# Shaping a nanobody against a transcobalamin-like domain

The target is a transcobalamin-like C-terminal domain-containing protein from Bacillaceae. Its binding site spans several strands, their neighboring loops and the end of the chain, mixing aromatic, polar and acidic side chains.

Target sequence: MKKFNWIFLLLTLSMFIVGCQANDQTSNTNGTVTITISENKQEEIIATKEIELNDETNLMTLMEENFDIVVEGDGFITAIEGEEQVPDNNLYWMYTVNGEQANVGASDFELSPNDKVNFDLQEVSY

Starting nanobody: EVQLVESGGGTVQPGGSLRLSCEVSGTSSGLLIMGWDRQAPGKQRELVATIVLFSYKKYADSVKGRFAISRDKDKNTVYLEMNNLKPEDTAVYYCDVLYVDPDDNERETSWGQGTQVTVSS

Structure prediction before any mutation:
Amino acid sequence: MKKFNWIFLLLTLSMFIVGCQANDQTSNTNGTVTITISENKQEEIIATKEIELNDETNLMTLMEENFDIVVEGDGFITAIEGEEQVPDNNLYWMYTVNGEQANVGASDFELSPNDKVNFDLQEVSY
Amino acid sequence: EVQLVESGGGTVQPGGSLRLSCEVSGTSSGLLIMGWDRQAPGKQRELVATIVLFSYKKYADSVKGRFAISRDKDKNTVYLEMNNLKPEDTAVYYCDVLYVDPDDNERETSWGQGTQVTVSS
């Protein structure tokens, strides 16, 4: 193995990120996000998808395109991947972005490259 | 950590309307539930209305169809529109929140000091 290949492995990890960035970034301009669907404070992972943004950054739209969801009322997700919330038991679909609890509904959230979104079905009560 | 300031209380005649506001300030990163409780003299505090996130609204049976809760998308402010008020709605109304404390990611509850609503002729 030549020193040149070692440098290319490190630069390929950097340029695999960046070299895909040089060509793939210009062809895949907005990067990707990761959306995880889970239950019980992430004790059970239902699905994880890496999704290319490609001119679409709205979280609700990406959820509609990539997951089986039910939306009711004024645009609220009530089921994801067949798991329905149960408000009478204080069980709700909550989401975080990069580990932070969201302050807006999914239809009002615009994602950035490398965002990590987690929708979790969990108890939310006083 | 958070501070809650209620406003909009007052005295009205039966059938009147009021709009309560509650502004939540402080270093909160996530408001999970915002709502209103009330306590009449000699009664237990009771839930009036809650909004979970921005959408999931719950009401006490005694106020359904008369009261409406809403939350400002751009502000940490919750409202209670109270219509067709009745003498039994007389109480101190408290704003409340369930939030995530950014320092430890734990859920915490806070209440305001309350605003008086009086329905009498």
């Amino acid at each position: 193995m030549k020193k040149f290949n070692w440098i290319f492995l490190l630069l390929t990890l950097s340029m695999f990120i960046v070299g895909c960035q040089a060509n793939d970034q210009t062809s895949n301009t907005n990067g990707t996000v990761t959306i995880t669907i889970s239950e019980n404070k992430q004790e059970e992972i239902i699905a994880t998808k890496e999704i290319e943004l490609n001119d679409e950054t709205n979280l609700m739209t990406l959820m509609e395109e990539n997951f089986d969801i039910v939306v009711e009322g004024d645009g609220f997700i009530t089921a994801i991947e067949g798991e329905e919330q149960v408000p009478d038991n204080n069980l709700y679909w909550m989401y975080t972005v990069n580990g932070e609890q969201a302050n807006v509904g999914a239809s009002d959230f615009e994602l950035s490259p490398n965002d990590k979104v987690n929708f979790d079905l969990q108890e939310v009560s006083y | 950590e958070v501070q809650l300031v209620e406003s909009g209380g007052g005295t009205v005649q039966p059938g009147g309307s009021l709009r309560l506001s509650c502004e939540v300030s402080g270093t909160s990163s996530g408001l999970l539930i915002m709502g209103w409780d009330r306590q009449a003299p000699g009664k237990q505090r009771e839930l009036v209305a809650t909004i979970v996130l921005f959408s999931y609204k719950k009401y006490a049976d005694s106020v359904k169809g008369r009261f409406a809760i809403s939350r400002d998308k751009d502000k940490n402010t919750v409202y209670l529109e109270m219509n067709n008020l009745k003498p039994e709605d007389t109480a101190v109304y408290y704003c409340d929140v369930l939030y995530v404390d950014p320092d430890d990611n734990e859920r915490e509850t806070s209440w305001g000091q309350g605003t008086q609503v009086t329905v009498s002729s």

Numbering runs sequentially along each chain, without an antibody scheme. Target residues are always labeled as such; all others belong to the nanobody, whose binding loops are CDR1, CDR2 and CDR3. Every structure and outcome here is a computational prediction, judged at the interface, rather than a measurement.

Each candidate is made from the working design, the best so far, and its mutations carry forward only if it improves on that design.

## The CDR2 flank and CDR1

Candidate 1 carries L31I and K58R, and as a result predicted affinity increases. Lys58 hydrogen-bonds to target Asn90 and Tyr92. Arg58 gives up those bonds, keeps one to the backbone of target Pro87, packs against that proline and forms a salt bridge with target Asp88. Position 31 only grazes target Asn103 either way, so the new charge pair is the likelier explanation, though it is not isolated. Both mutations enter the working design.

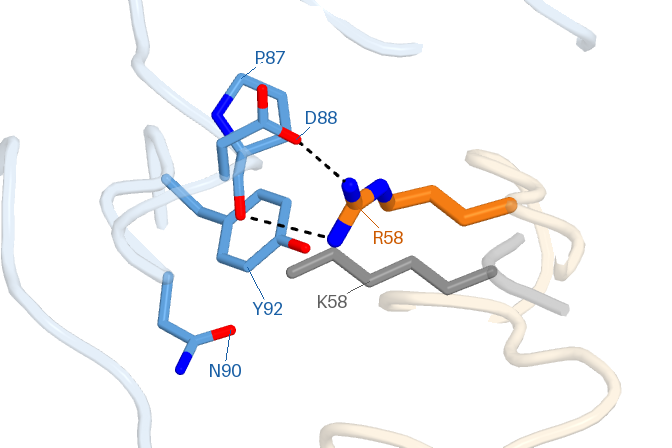
K58R beside target Pro87, Asp88, Asn90 and Tyr92, with the old side chain gray, the new one orange and target residues blue. The close-ups each come from a single predicted structure, whose polar contacts are dashed; only those that persist from model to model count as bonds in the text.

Candidate 2 combines L32G and G35D. The verdict is a large predicted loss. No reliable binding arrangement emerges. Glycine removes the side chain that rests on target Met94 and Gln101, while aspartate adds charge near target Tyr126; either could be responsible.

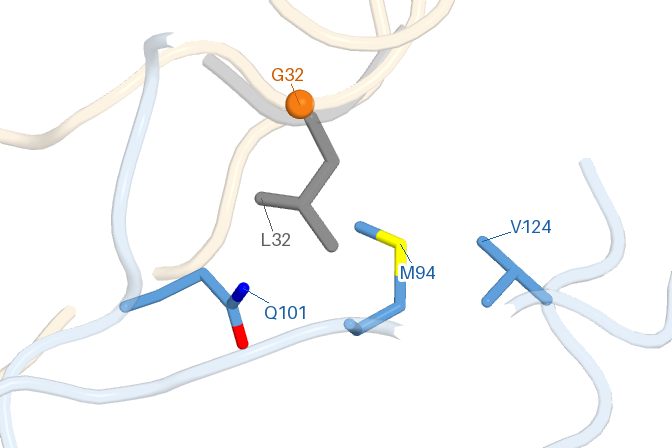
L32G, laid onto the earlier design's pose, with target Met94, Gln101 and Val124.

## The aromatic contacts of CDR2 and CDR3

Candidate 3, with S55I, Y56L, L98T and V100I, is expected to lose much of its affinity. It cannot be placed on the target with confidence. In the working design, Tyr56 lies against target Phe76, Thr78, Pro87 and Tyr92, and Leu98 against target Tyr126. Smaller replacements may cover these surfaces poorly, but four simultaneous mutations obscure the cause.

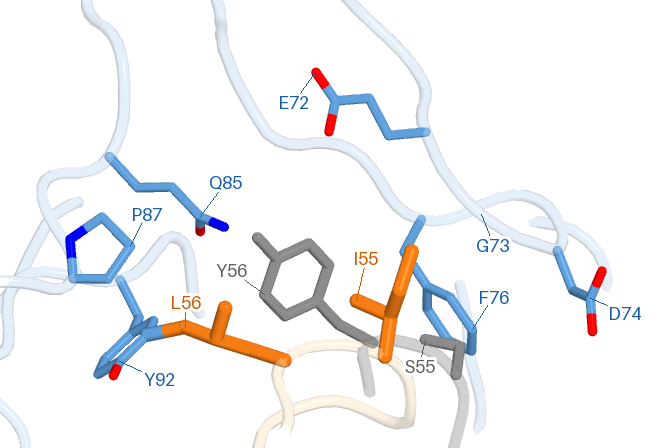
Y56L and S55I among target Asp74, Phe76, Pro87 and Tyr92.

Candidate 4, D96V with R107Y, is a large computed regression from the working design. Tyr107 preserves arginine's hydrogen bond to target Gln122, whereas Val96 loses aspartate's hydrogen bond and packing with target Tyr126. This points tentatively to position 96. Farther away, Leu53 also loses contacts, including its backbone bond to target Gly105.

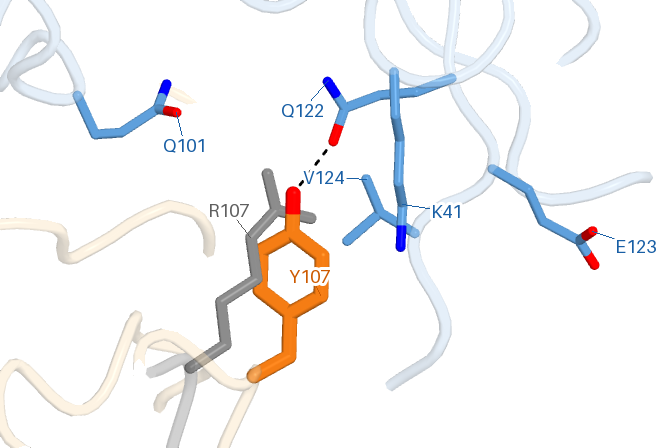
R107Y near target Lys41, Gln101, Gln122 and Glu123.

## Around target Met94, Gln101 and Tyr126

With G30T, I31Y, L53H and T109F in candidate 5, predicted affinity decreases. Leu53 nestles among target Phe76, Met94, Tyr95, Asn103 and Val104 and bonds to the backbone of target Gly105. Of these, His53 keeps only target Met94, adding a bond to the backbone of target Ala102 as the nanobody shifts. A polar ring probably suits this largely hydrophobic spot less well. Thr30 gains packing with target Gln101 and Phe109 with target Tyr126, so the group may conceal useful changes.

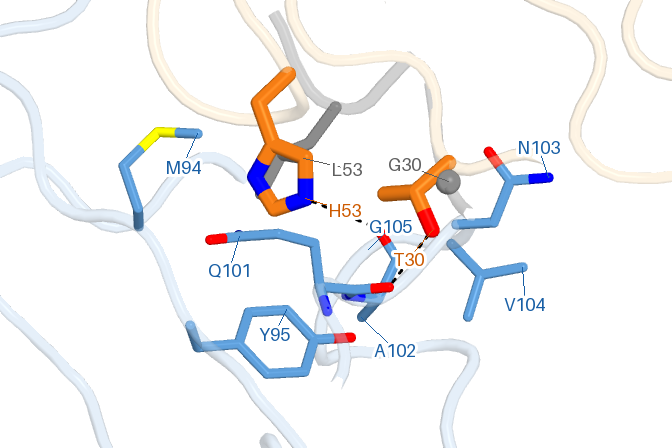
L53H and G30T with target Met94, Tyr95, Gln101, Ala102 and Gly105.

Candidate 6 pairs L98P with R107S. The prediction is a heavy loss, with no trustworthy model of the complex. Proline may distort the backbone where Leu98 meets target Tyr126, and serine is probably too short to reach target Gln122 as Arg107 does.

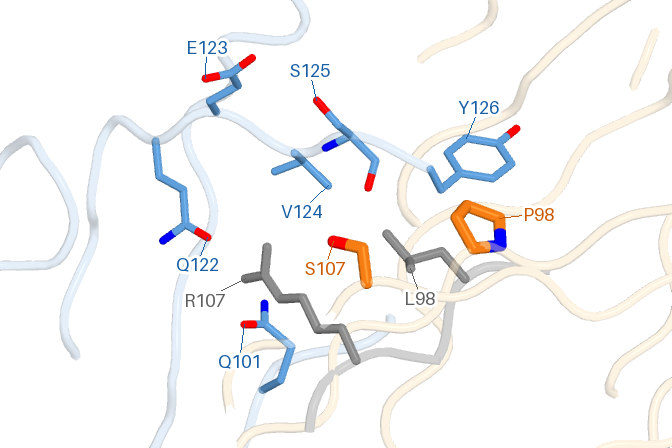
R107S and L98P, laid onto the earlier design's pose, with target Gln122, Val124 and Tyr126.

Candidate 7, bearing L32K and Y56F, is predicted to bind far more weakly. Lys32 stays on target Met94 but trades target Gln101 for target Val124 and a hydrogen bond to target Gln122. Phe56 loses target Thr78, the nanobody shifts, and Val52 and Leu53 leave target Phe76. Either a charge beside hydrophobic surface or the missing tyrosine hydroxyl could unsettle the fit.

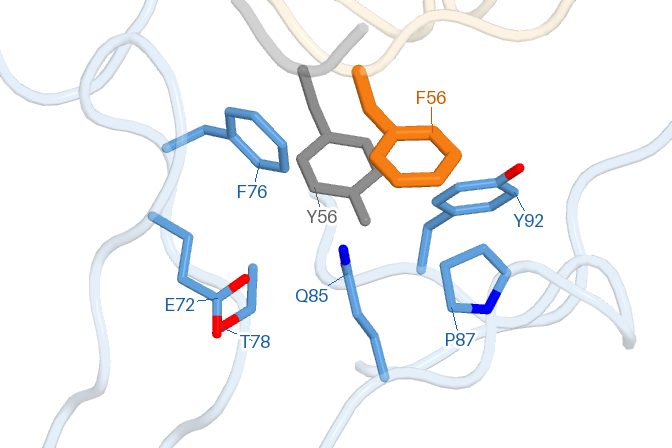
Y56F among target Phe76, Thr78, Gln85, Pro87 and Tyr92.

Candidate 8, G30A with T109K, is a computed improvement on the working design. Gly30 only skims target Asn103, whereas alanine packs against target Gln101. Lys109 lies against target Tyr126, which threonine scarcely reaches. Both mutations seem to add contact without disturbing their neighbors, and both are carried forward.

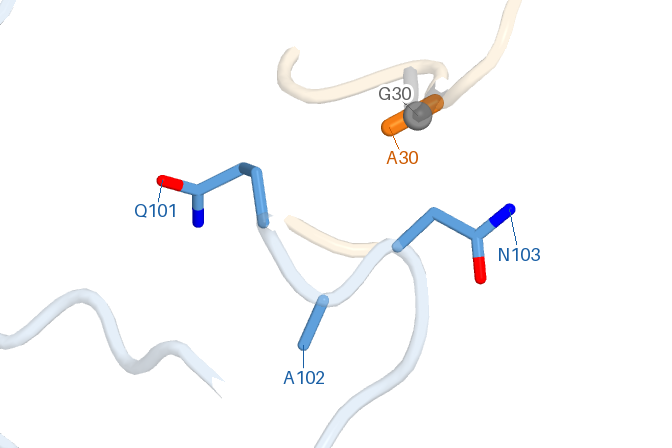
G30A beside target Gln101, Ala102 and Asn103.

Candidate 9 introduces I33T and D96N, and modelled affinity falls sharply. Ile33 packs against target Tyr126 and Asp96 hydrogen-bonds to it; neither replacement keeps its contact. The nanobody moves, and Val52 and Leu53 lose target Phe76. Even substitutions of similar size can apparently disturb distant parts of the interface when polarity or charge changes.

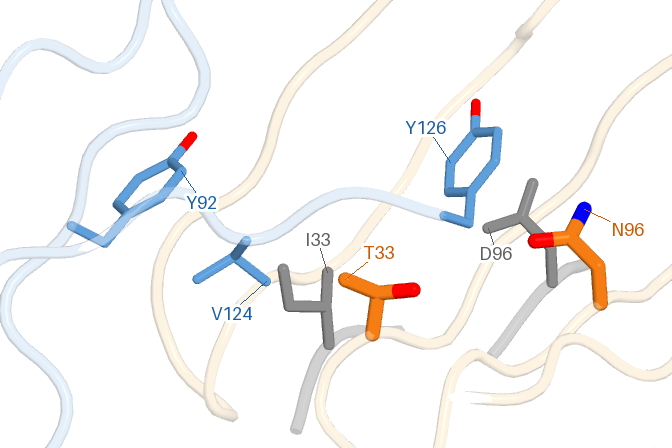
I33T and D96N with target Tyr92, Val124 and Tyr126.

## The CDR2 turn and its surroundings

Candidate 10 combines F54G and R107I. The computed verdict is roughly neutral. Phe54 makes only glancing contact with target Asn103, so its ring seems dispensable. Ile107 forfeits arginine's hydrogen bonds to target Gln101 and Gln122, while framework Arg71 gains one to the backbone of target Asn103, perhaps compensating. The working design stays unchanged.

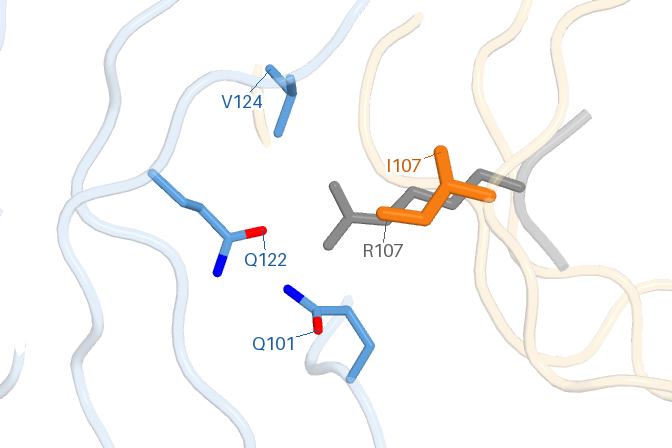
R107I near target Gln101, Gln122 and Val124.

Candidate 11, with M34F and Y56L, is expected to lose a great deal of affinity. Leu56 retains target Phe76 and Tyr92 but misses target Thr78 and Pro87, suggesting that tyrosine's breadth matters. Val52 and Leu53 again leave target Phe76. Position 34 hardly contacts the target in either form, although a bulkier residue there could alter the nanobody's own packing.

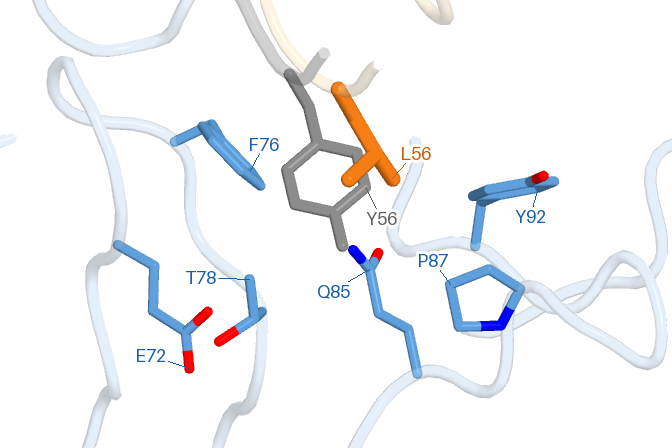
Y56L with target Phe76, Thr78, Pro87 and Tyr92.

Candidate 12, comprising F54V, S55E, D96H and L98V, is a large predicted step backward. Ser55 packs against target Asp74 and shares a backbone hydrogen bond with it. Glu55 loses both contacts, plausibly through repulsion between the acids. His96 loses the bond to target Tyr126, although Val98 still touches that ring, and the nanobody shifts. Position 54 has little contact before or after, but no single mutation can be blamed.

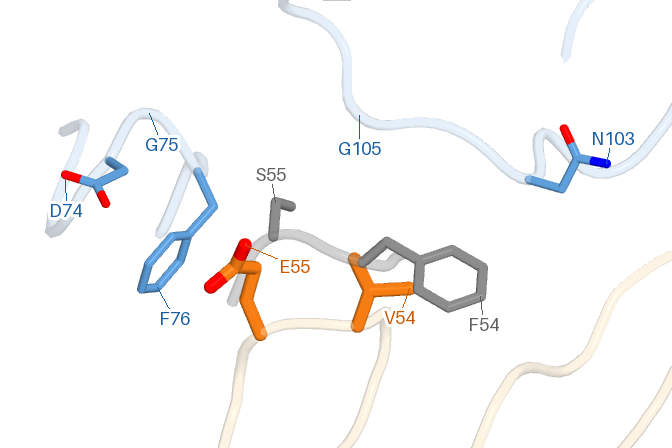
S55E and F54V near target Asp74, Phe76 and Asn103.

As a result of A30R and S55W in candidate 13, predicted affinity drops steeply. Arg30 loses alanine's close fit against target Gln101. Trp55 touches target Phe76 but loses the backbone bond to target Asp74, while Val52 and Leu53 come away from target Phe76. Both replacements may simply be too large.

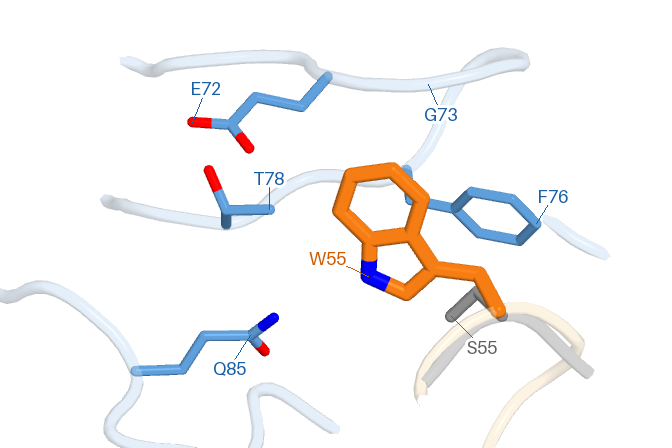
S55W, with the old binder laid onto the new pose, near target Glu72, Phe76, Thr78 and Gln85.

Candidate 14 pairs S55A with L98I. The prediction is essentially a tie. Ala55 keeps the backbone bond to target Asp74, which needs no serine hydroxyl, and Ile98 meets target Tyr126 as leucine does. Tyr56 gains a hydrogen bond to target Gln85, while Ile33 exchanges target Tyr126 for target Tyr92. Gains and losses appear to balance, and the working design stands.

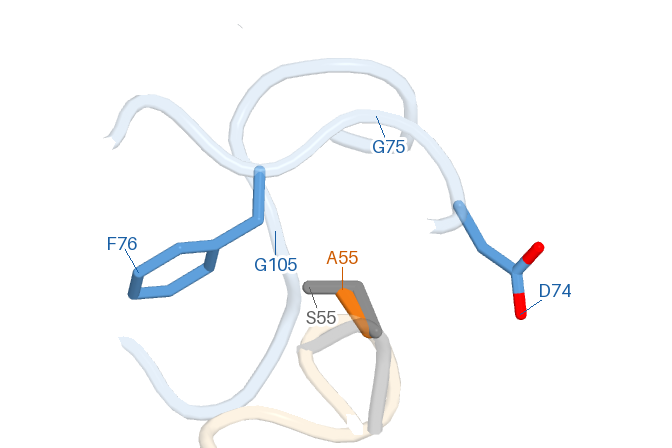
S55A beside target Asp74, Gly75 and Phe76.

Candidate 15, with I31T and R58F, is predicted to bind much more weakly. Its placement on the target is uncertain. Phenylalanine cannot reproduce the salt bridge from Arg58 to target Asp88, and Ile31 has only marginal contact to lose, so suspicion falls mainly on position 58.

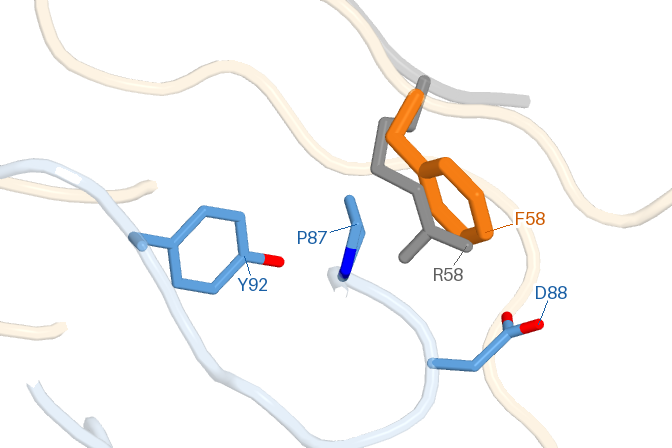
R58F beside target Pro87, Asp88 and Tyr92.

Candidate 16, combining S28I, F54G, S55A and L98I, is a predicted improvement on the working design. Neither Ile28 nor Gly54 makes lasting target contact, while Ala55 and Ile98 preserve their predecessors' interactions. Elsewhere, the Ile31 backbone gains a hydrogen bond to target Asn103, Leu32 reaches target Val124, and Ile33 moves from target Tyr126 to target Tyr92. Glycine may let the loops settle, but three of these mutations have appeared in neutral candidates, and the contacts do not reveal which change matters. All four are kept.

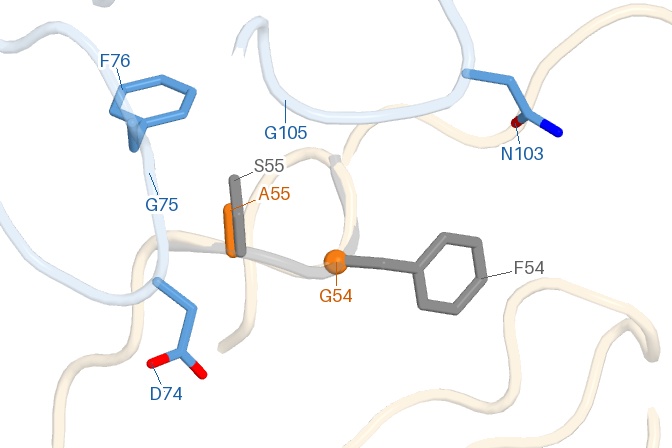
S55A and F54G with target Asp74, Phe76, Asn103 and Gly105.

## The complete interface

Candidate 16 is the best design overall, with a confidently modelled interface and far better predicted binding than the start. It carries S28I, G30A, L31I, F54G, S55A, K58R, L98I and T109K.

Final nanobody: EVQLVESGGGTVQPGGSLRLSCEVSGTISAILIMGWDRQAPGKQRELVATIVLGAYKRYADSVKGRFAISRDKDKNTVYLEMNNLKPEDTAVYYCDVIYVDPDDNEREKSWGQGTQVTVSS

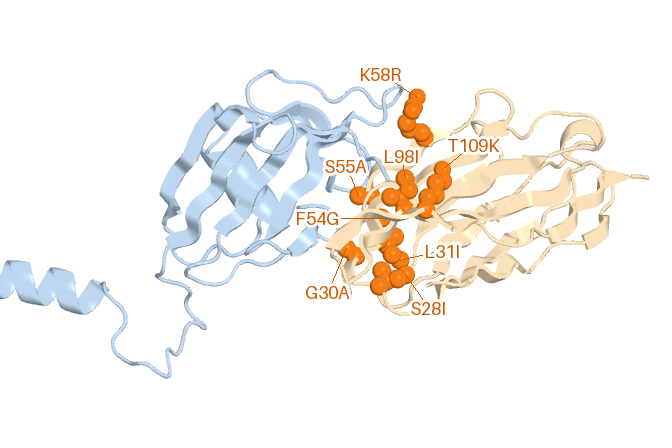
The final complex, with the target pale blue, the nanobody pale orange and side chains that differ from the start as orange spheres.

## What this target wants from a binder

The predictions favor a hydrophobic center built on CDR2: Val52 and Leu53 against target Phe76, Leu53 and CDR1's Leu32 against target Met94, and a tyrosine at 56 spanning target Thr78, Pro87 and Tyr92. A small serine or alanine at 55 preserves the backbone bond to target Asp74, while position 54 needs no side chain.

Around this center, the favored design pairs Lys57, Arg58 and Lys73 with target Asp74, Asp88 and Asp108, respectively, although only position 58 is varied among these. Alanine at 30 suits target Gln101, and hydrophobic Ile33 meets target Tyr92 and Val124. Leucine or isoleucine at 98, together with the long chain of Lys109, covers target Tyr126. Asp96 seems worth retaining: it has no steady contact in the final model, yet every candidate replacing it fares far worse.

The predictions disfavor bulk or negative charge at 55, glycine or lysine at 32, polar replacements at 33 and 53, and removal of the tyrosine at 56 or the positive charge at 58. Because every candidate carries several mutations, these preferences remain inferences. A recurring warning sign is any change that draws Val52 and Leu53 away from target Phe76.